# Worked Example: A Minibinder Against a YbjN Domain-Containing Protein

The target is a YbjN domain-containing protein from Fournierella, and the binder is a 77-residue minibinder. Structures and outcomes alike are computed: each result is a predicted change in binding, not a measured one.

Target sequence: MGLVFTASEVLDLCELVLENDLLLDSRRNDERGDVRAELRLDFARFTIVCSVMEDEQVLHIWAFLPFDVENEQDALKMAIACHALNGLMILGKYTYNLEKDVALELDHFYGDGIDMDAVRRLLEGIFRPSLEEDGQRLIDLYNGTLPFDRFLTLIQE

Starting binder sequence: SKTYPELSDELDRIIVAFEAVHGQWEPDDPNAIEFRGNFDNFLRQARFMLANGADPDDIQHVLDKMSRTVKLLDRLR

Folding the sequences together gives this model.
Amino acid sequence: MGLVFTASEVLDLCELVLENDLLLDSRRNDERGDVRAELRLDFARFTIVCSVMEDEQVLHIWAFLPFDVENEQDALKMAIACHALNGLMILGKYTYNLEKDVALELDHFYGDGIDMDAVRRLLEGIFRPSLEEDGQRLIDLYNGTLPFDRFLTLIQE
Amino acid sequence: SKTYPELSDELDRIIVAFEAVHGQWEPDDPNAIEFRGNFDNFLRQARFMLANGADPDDIQHVLDKMSRTVKLLDRLR
């Protein structure tokens, strides 16, 4: 059972996990209320953002996928792809804003407590592994190297 | 921007603060062990950057992370 932390203290936890568990160089911005780190994977780079919705007492972890959906046919495929992924995910969601942006988002209520282990589970246990696996599949779908029917088969394996 | 002697003096003060806070914990407490590791990682980074004349603002960022580490350990007590 964790302590009830302030928004600033939740960001402190995120900073430590990003630096010491994920081994990423993080940058704190107190005016925006976030901590950001660059995650470099073999296939892409992501900016992981840990931000706090203080009124809701929610830690909001997110990253944009590194592409913009520009045409309607790709938009329909991407919307269905995100929907299919979300149906398989226990925690977290891929969002497509129906204009151009796809993001992985993960929210955690900290109002009844949070600790280092909880933040580690969110970032190292859920967020990063999803980007490593499903993020790659979405990028391959976007750039045409993975056909849509193959994408739907792979995410179920 | 701070001078390298000013940054080195600040680092020394942060080390003293960490040892004071950390010393209040049982040595085998999981928080004490974890925060020692976290702090020592930043300490190695700060010392390397000072020895190699890194950008003072980048050194300051590491010192700020170290200060927040001390503060959080104290908060958990």
């Amino acid at each position: 059972m964790g302590l009830v932390f302030t928004a600033s203290e939740v960001l402190d936890l995120c900073e430590l996990v990003l630096e010491n568990d994920l081994l990423l160089d993080s940058r704190r911005n107190d005016e925006r209320g976030d901590v950001r780190a660059e995650l470099r994977l073999d296939f892409a780079r992501f900016t992981i953002v840990c931000s706090v919705m203080e009124d809701e007492q929610v830690l909001h972890i997110w990253a944009f996928l590194p592409f913009d959906v520009e045409n309607e046919q790709d938009a329909l495929k991407m919307a269905i792809a995100c929907h299919a992924l979300n149906g398989l995910m226990i925690l977290g969601k891929y969002t497509y804003n129906l204009e151009k942006d796809v993001a992985l988002e993960l929210d955690h209520f900290y109002g009844d407590g949070i600790d280092m282990d909880a933040v580690r589970r969110l970032l190292e246990g859920i967020f990063r592994p999803s980007l490593e696996e499903d993020g790659q599949r979405l990028i391959d779908l976007y750039n045409g190297t993975l056909p849509f029917d193959r994408f739907l088969t792979l995410i179920q394996e | 921007s701070k001078t390298y002697p000013e940054l080195s003096d600040e680092l020394d003060r942060i080390i003293v603060a960490f040892e004071a806070v950390h010393g209040q914990w049982e040595p085998d407490d999981p928080n004490a062990i974890e925060f020692r590791g976290n702090f020592d990682n930043f300490l190695r980074q700060a010392r390397f950057m000072l020895a190699n004349g890194a950008d003072p603002d980048d050194i300051q960022h590491v010192l700020d992370k170290m200060s927040r580490t001390v503060k959080l350990l104290d908060r958990l007590r």

The target site is mostly helical. One helix offers acidic residues (E9, D12, E15, E19) interspersed with greasy ones (L13, L16), with N20 at its end. M116 and R120 lie on another helix, R27 and R28 on a strand, and F5, D25 and S26 in loops.

The binder meets this surface with two helices. On helix 2, E34 forms a salt bridge with the target's R120, F35 and F42 cover its L16, and N38 hydrogen-bonds to its N20. On helix 3, K65, R68 and R75 pair with target acids, H61 sits at R27, and L72 and L76 reach F5. Each design below changes the running best, which at first is the starting design.

## 1. E34N

The binder's E34, on helix 2, forms a salt bridge with the target's R120, though it also sits near the like-charged D21. The mutation E34N keeps a polar side chain but removes the charge.

By the model, this design is much less likely to bind, and the running best is unchanged. No reliable placement of the binder emerges, so there are no new contacts to read. The likely reason is the lost charge opposite R120.

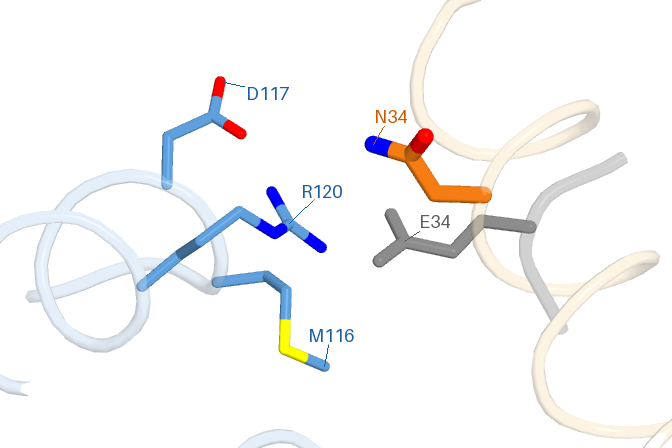
Close-up of E34N with the target's M116, D117 and R120; the old side chain is gray, the new one orange and the target's residues blue. Dashes in these pictures mark polar contacts in a single prediction; only those that persist from model to model count as bonds in the text.

## 2. F42M, R68H, R75L

Three mutations come together. The binder's F42 covers the target's L16 and E19. R68 forms a salt bridge with E15 and lies against D12 and R28. R75 forms a salt bridge with E9, touches F5 and hydrogen-bonds to the backbone of V4.

The combination is predicted to be strongly deleterious and is dropped. The model finds no dependable pose. Losing positive charge at two positions facing target acids probably hurts, but the three effects cannot be separated.

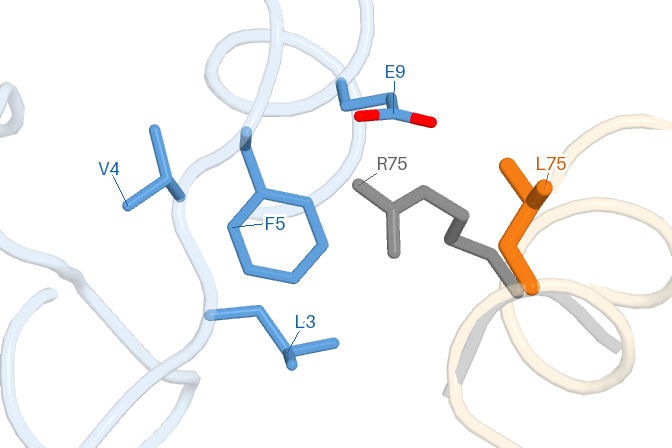
Close-up of R75L, laid onto the earlier design's pose, with the target's L3, V4, F5 and E9.

## 3. R75K, L76A

R75K keeps the positive charge that faces the target's E9 but changes the group that carries it. L76A trims a leucine that rests on the target's F5.

This design, too, is much less likely to bind, by the model, and the starting design remains the running best. Its pose is uncertain. The smaller alanine would offer F5 less greasy surface, a plausible contribution, but the pair does not show which mutation matters more.

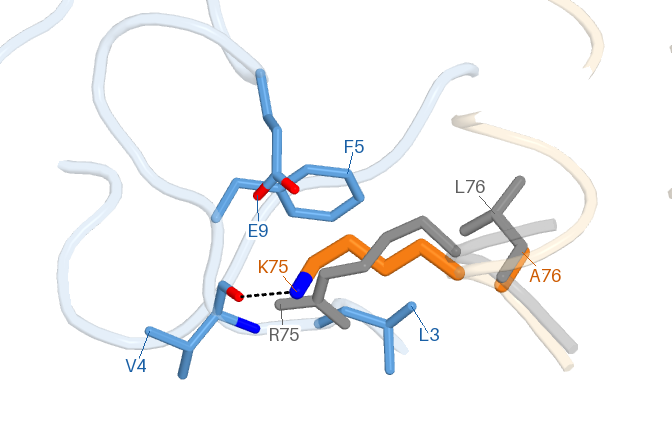
Close-up of R75K and L76A with the target's L3, V4, F5 and E9.

## 4. H61Q

H61, on the binder's helix 3, lies against the target's R27 and hydrogen-bonds to it. H61Q replaces the aromatic ring with a flexible amide.

The mutation is predicted to be beneficial, and Q61 is carried forward in the new running best. Yet Q61 makes only slight contact with the target's R27 and R28, less than H61 made. The contacts do not explain the gain.

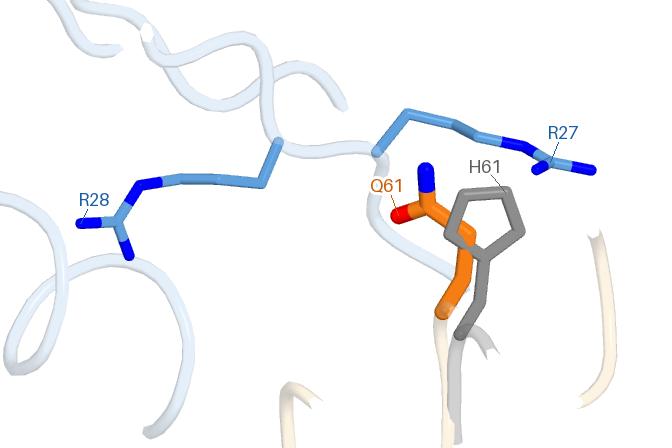
Close-up of H61Q with the target's R27 and R28.

## 5. N38K, F42I, L72R

N38 hydrogen-bonds to the target's N20, and F42 covers L16 and E19. L72, on helix 3, sits among the target's F5, D12, L13 and L16. The mutations put a lysine, an isoleucine and an arginine at these positions.

Together they are predicted to be strongly deleterious, and the running best stands. The model cannot place this binder with confidence. A charged arginine in L72's largely greasy surroundings is one likely problem, though the other two changes may share the blame.

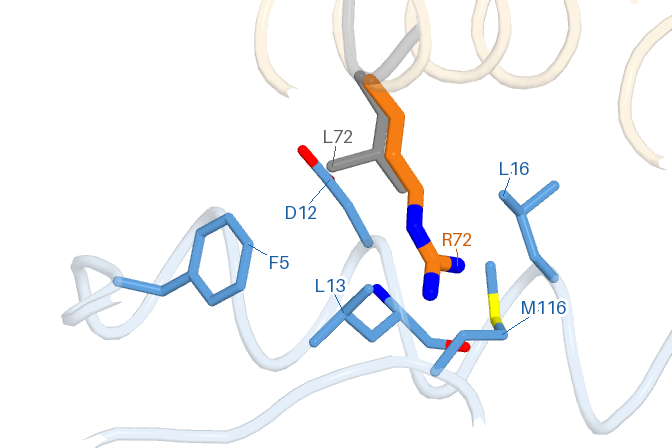
Close-up of L72R, laid onto the earlier design's pose, with the target's F5, D12, L13, L16 and M116.

## 6. E34L, F35Q

Here two neighbors on helix 2 change character. E34, the salt-bridge partner of the target's R120, becomes greasy, while F35, which covers the target's L16 and M116, becomes polar.

By the model, binding becomes much less likely, and neither mutation is kept. Again no trustworthy pose results. The swap probably mismatches both spots, removing charge near R120 and greasy surface near L16 and M116.

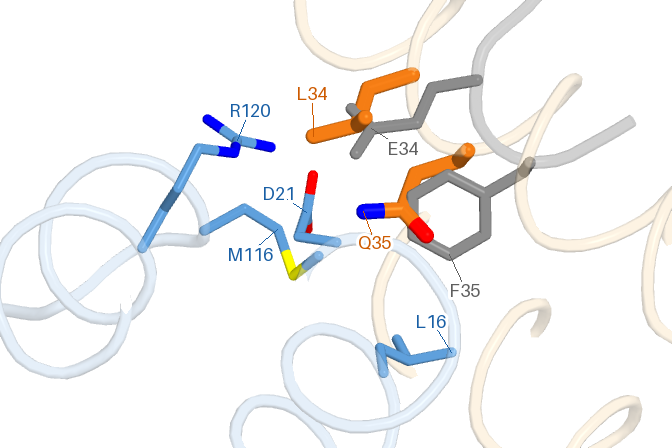
Close-up of E34L and F35Q with the target's L16, D21, M116 and R120.

## 7. F35Y, K65P

F35Y adds a hydroxyl to the ring that covers the target's L16 and M116. K65P removes a lysine that forms salt bridges with the target's E19 and D25, lies along E15 and hydrogen-bonds to the backbone of S26.

The outcome is a large predicted loss, so the running best does not change. The binder has no settled position in the model. Proline carries no charge for the target's acids and tends to disrupt helices, which makes K65P a likely culprit, but F35Y is not tested separately.

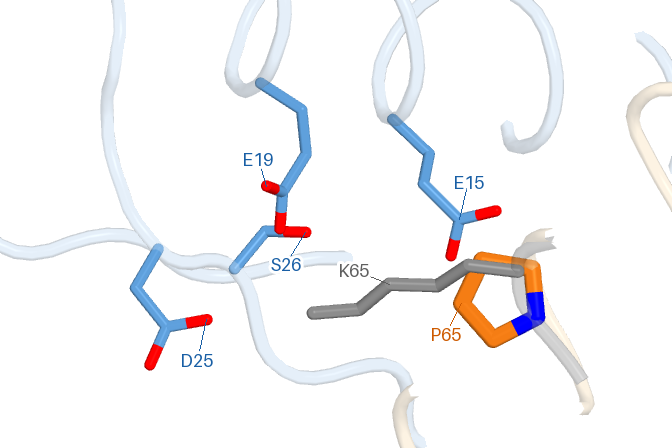
Close-up of K65P, laid onto the earlier design's pose, with the target's E15, E19, D25 and S26.

## 8. E34A, N38Q, L76M

E34A removes the charged partner of the target's R120. N38Q lengthens the amide that hydrogen-bonds to N20. L76M alters a side chain that, in the running best, makes only light contact with the target's L3 and F5.

This design is much less likely to bind, by the model, and is set aside. Its pose cannot be relied on. Loss of the charge at position 34 is a reasonable suspect, without being isolated.

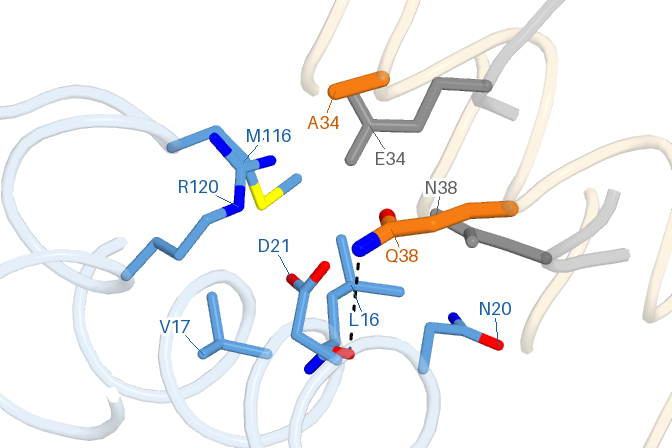
Close-up of N38Q and E34A with the target's L16, V17, N20, D21, M116 and R120.

## 9. N38F, D74P

N38F exchanges the amide at the target's N20 for a large aromatic ring. D74P changes a helix 3 residue that has no steady contact with the target.

The pair is predicted to be strongly beneficial, and both mutations join Q61 in the new running best. F38 now covers the target's L16 and M116 as well as N20. Elsewhere, L72 gains contact with E9, L76 rests on F5 more firmly, and E34 is no longer close to D21. The added greasy contact from F38 is a likely source of the gain, but P74 touches nothing steadily and its share is unknown.

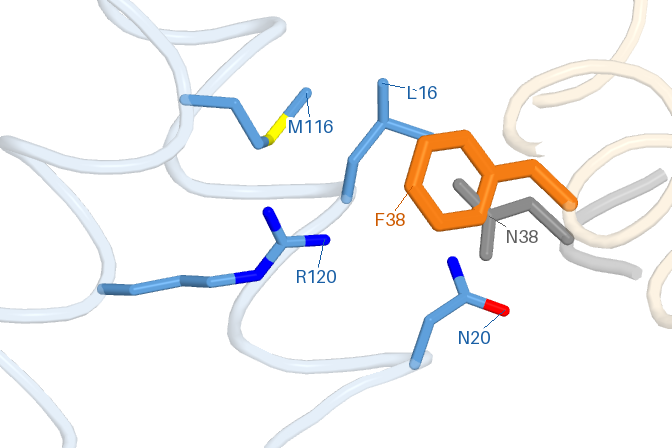
Close-up of N38F with the target's L16, N20, M116 and R120.

## 10. Q24E, D64G, L76F

Neither Q24, on helix 1, nor D64, on helix 3, has a steady target contact. L76 rests on the target's F5, and L76F gives it an aromatic ring.

By the model, this design is more likely to bind, and all three mutations are carried forward. F76 keeps the contact with F5, while E24 and G64 still touch nothing steadily. A larger greasy surface against F5 may help, but the gain cannot be assigned to any one mutation.

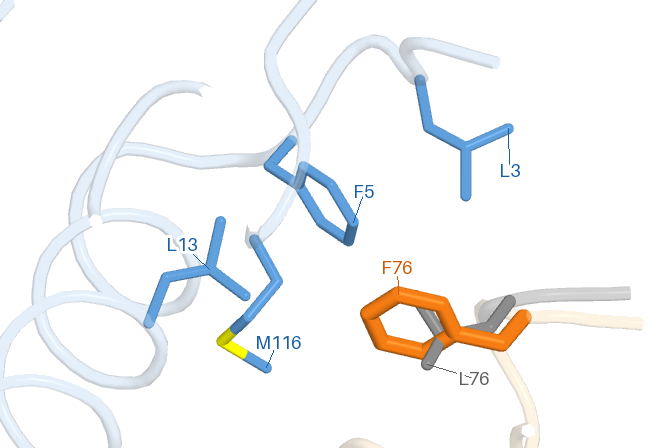
Close-up of L76F with the target's L3, F5, L13 and M116.

## 11. F38L, K65E

F38 covers the target's L16, N20 and M116; F38L keeps it greasy but removes the ring. K65E reverses the charge of the residue that pairs with the target's E19 and D25.

The result is predicted to be strongly deleterious, and the running best is retained. L38 loses L16, and E65 now sits near the like-charged E15 and E19. F35 also leaves L16, and the salt bridge between the binder's D58 and the target's R27 is gone, while K71 gains one with D12. Repulsion at position 65 is the likeliest fault.

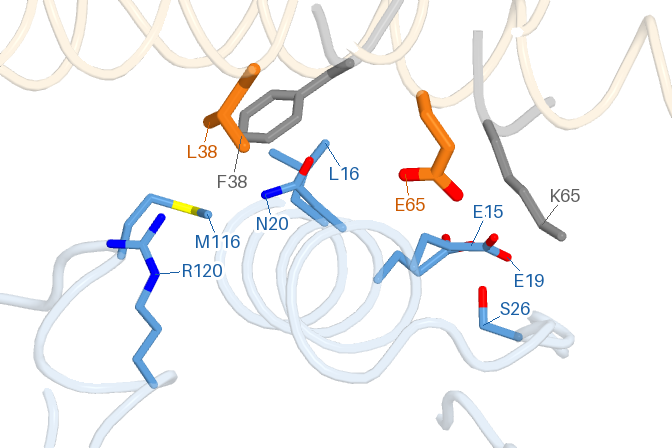
Close-up of K65E and F38L with the target's E15, L16, E19, N20, S26, M116 and R120.

## 12. F38Q, T69N, L72Y

F38Q returns an amide to the spot over the target's L16, N20 and M116. T69 only grazes L16, and T69N makes it more polar. L72Y enlarges a side chain that touches F5, E9 and D12.

Binding is much less likely, by the model, and none of the three is kept. New hydrogen bonds do form: Q38 and N69 to the target's N20, and Y72 to D12. But Q38 no longer reaches L16 or M116, F35 leaves both as well, and E34 loses its salt bridge with R120. The polar gains probably do not repay the lost greasy contact.

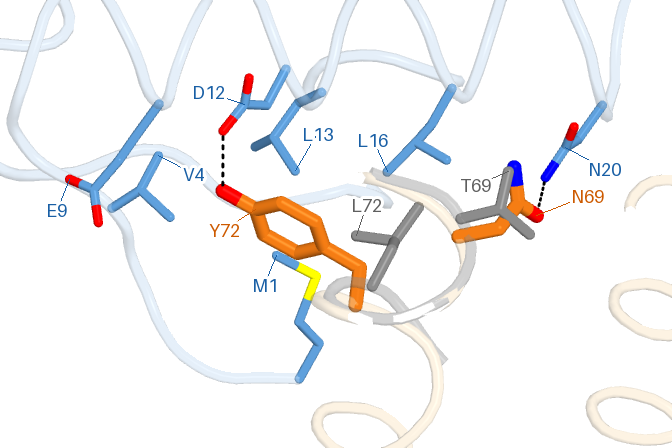
Close-up of L72Y and T69N, with the old binder laid onto the new pose, and the target's M1, V4, E9, D12, L13, L16 and N20.

## 13. L72I, R75W

L72I reshapes a greasy side chain that touches the target's F5, E9 and D12. R75W replaces the arginine paired with E9 by a large, uncharged aromatic.

The model predicts a large loss, and the running best is unchanged. I72 shifts to D12, L13 and L16; W75 touches V4, E9 and L13 but has no salt bridge. On helix 2, F35 loses L16 and M116, and F38 loses L16. The missing charge at position 75 may contribute, though L72I confounds the reading.

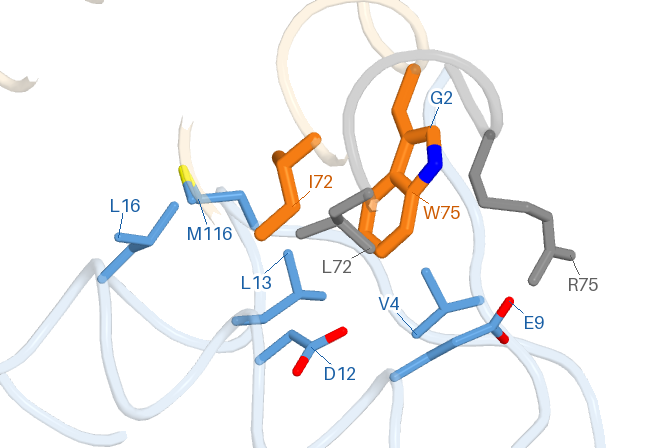
Close-up of R75W and L72I with the target's G2, V4, E9, D12, L13, L16 and M116.

## 14. R68N, R75W

R68N removes the positive charge paired with the target's E15, although R68 also lies close to the like-charged R28. R75W again removes the arginine that pairs with E9.

This combination is predicted to be strongly deleterious and goes no further. No firm pose is available for comparison. Two positive charges facing an acidic helix are gone, which probably weakens the match.

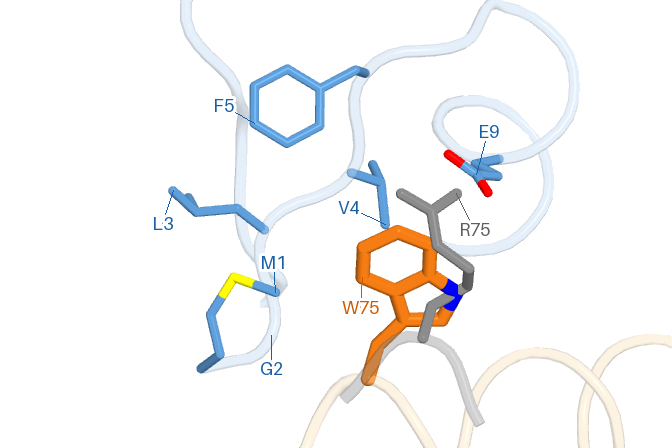
Close-up of R75W with the target's M1, G2, L3, V4, F5 and E9.

## 15. F42Y, F76L

F42Y adds a hydroxyl to the ring on the target's L16 and E19. F76L restores the leucine that once rested on F5.

By the model, the design is less likely to bind, a plain loss rather than a large one, and the running best stays. Both new side chains keep their predecessors' target partners, though L72 loses D12. The contacts offer no clear reason.

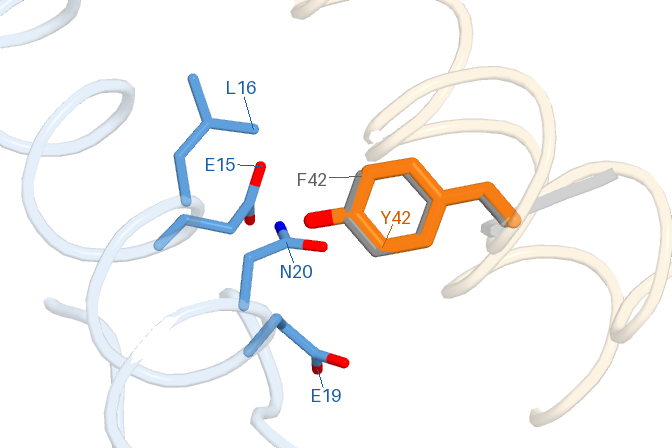
Close-up of F42Y with the target's E15, L16, E19 and N20.

## 16. F38H, L72N

Both mutations put polar side chains where greasy ones stood: F38 over the target's L16, N20 and M116, and L72 beside F5, E9 and D12.

The pair is predicted to be strongly deleterious, so F38 and L72 remain. The modelled placement is too uncertain to interpret. Reduced greasiness at both positions is the probable cause.

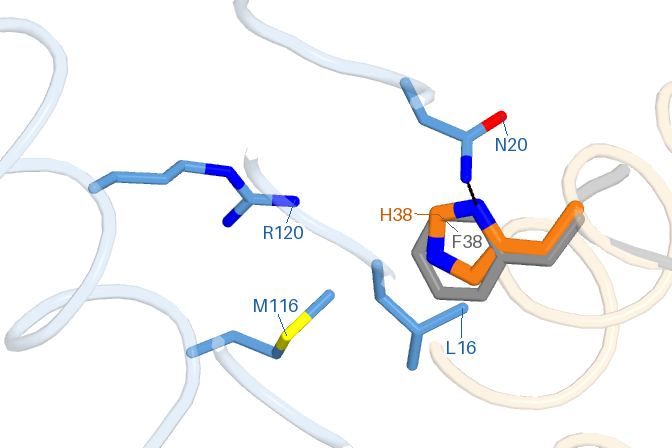
Close-up of F38H with the target's L16, N20, M116 and R120.

## 17. K65H

K65 forms salt bridges with the target's E19 and D25, lies along E15 and E19, and hydrogen-bonds to the backbone of S26. K65H is the only change.

Even alone, it makes binding much less likely, by the model, and K65 is retained. H65 still lies along E15 and E19 and hydrogen-bonds to E15, E19 and S26, but the salt bridges are missing. Since histidine is mostly uncharged at neutral pH, lost charge is the likely reason.

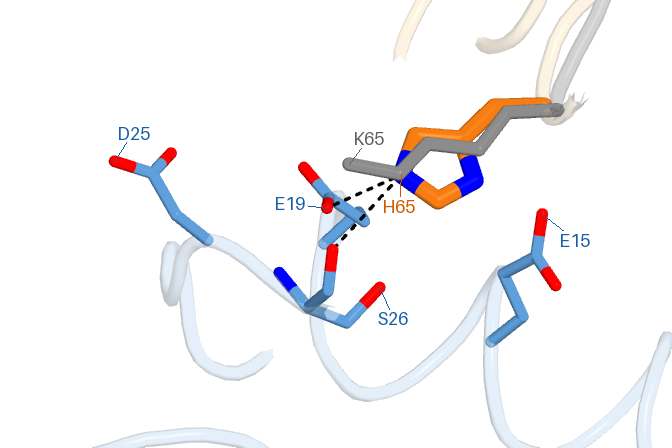
Close-up of K65H with the target's E15, E19, D25 and S26.

## 18. F38Y, R75S, F76N

F38Y keeps the ring at the target's L16, N20 and M116 but adds a hydroxyl. R75S removes the charge opposite E9, and F76N puts a polar group where a ring met F5.

The outcome is a large predicted loss, and the running best holds. Y38 hydrogen-bonds to the target's R120 but touches neither L16 nor M116. S75 has only a backbone-to-backbone hydrogen bond with G2, and N76 moves to M1. Losses of charge and greasy contact plausibly combine here.

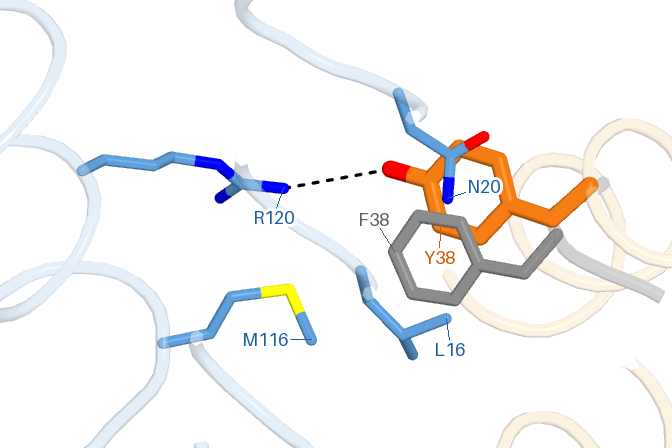
Close-up of F38Y with the target's L16, N20, M116 and R120.

## 19. E34S, F38I

E34S removes the salt bridge to the target's R120, and F38I replaces the ring over L16, N20 and M116 with a smaller greasy side chain.

Binding is predicted to be much less likely, and neither mutation is adopted. S34 has no steady target contact; I38 keeps L16 and N20 but loses M116. The missing charge at position 34 is a likely factor, with the smaller side chain possibly adding to it.

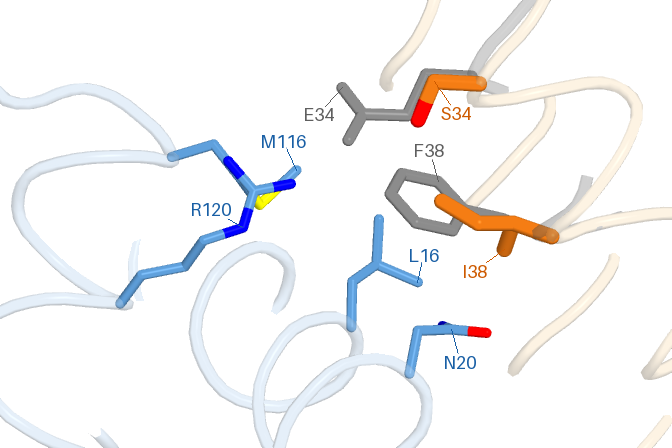
Close-up of F38I and E34S with the target's L16, N20, M116 and R120.

## The best design

The best design overall is Design 10, which carries H61Q, N38F, D74P, Q24E, D64G and L76F. By the model, it is much more likely to bind than the starting design.

Final binder sequence: SKTYPELSDELDRIIVAFEAVHGEWEPDDPNAIEFRGFFDNFLRQARFMLANGADPDDIQQVLGKMSRTVKLLPRFR

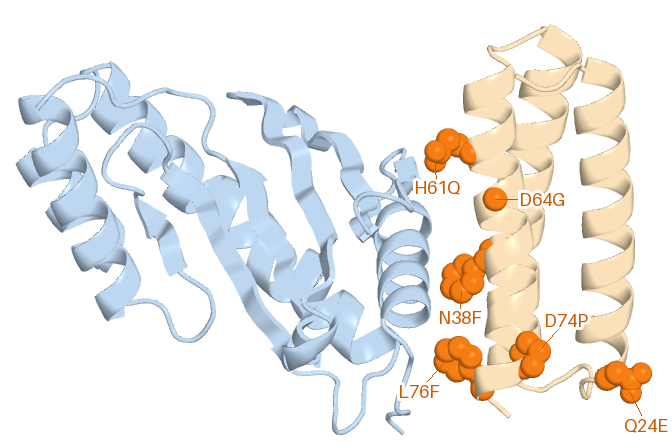
The whole final complex, target pale blue and binder pale orange, with the side chains that differ from the start as orange spheres.

## What this target wants from a binder

The predictions favor a binder that matches charge at the edges of the site and covers its greasy patches.

Position 34 favors a negative charge for the target's R120: every uncharged replacement fares much worse, including asparagine alone. Position 65 favors lysine for E19 and D25. Histidine alone is much worse, and proline and glutamate fail in company. Arginine at 68 and 75 suits E15 and E9, but those replacements were always combined with others, so the evidence is softer.

Positions 35, 38 and 42 favor phenylalanine around L16, with 35 and 38 also reaching M116. Every replacement of F38 loses, though never alone. Position 72 favors leucine, and 76 a greasy side chain for F5, with phenylalanine in the best design; these, too, are judged only from combinations. At 61, glutamine is predicted to be better than histidine, for reasons the contacts do not show.

What to avoid is uncharged or acidic side chains at 65, loss of the negative charge at 34, and polar groups over L16, M116 and F5. A new hydrogen bond, the predictions suggest, does not make up for a lost salt bridge or lost greasy contact.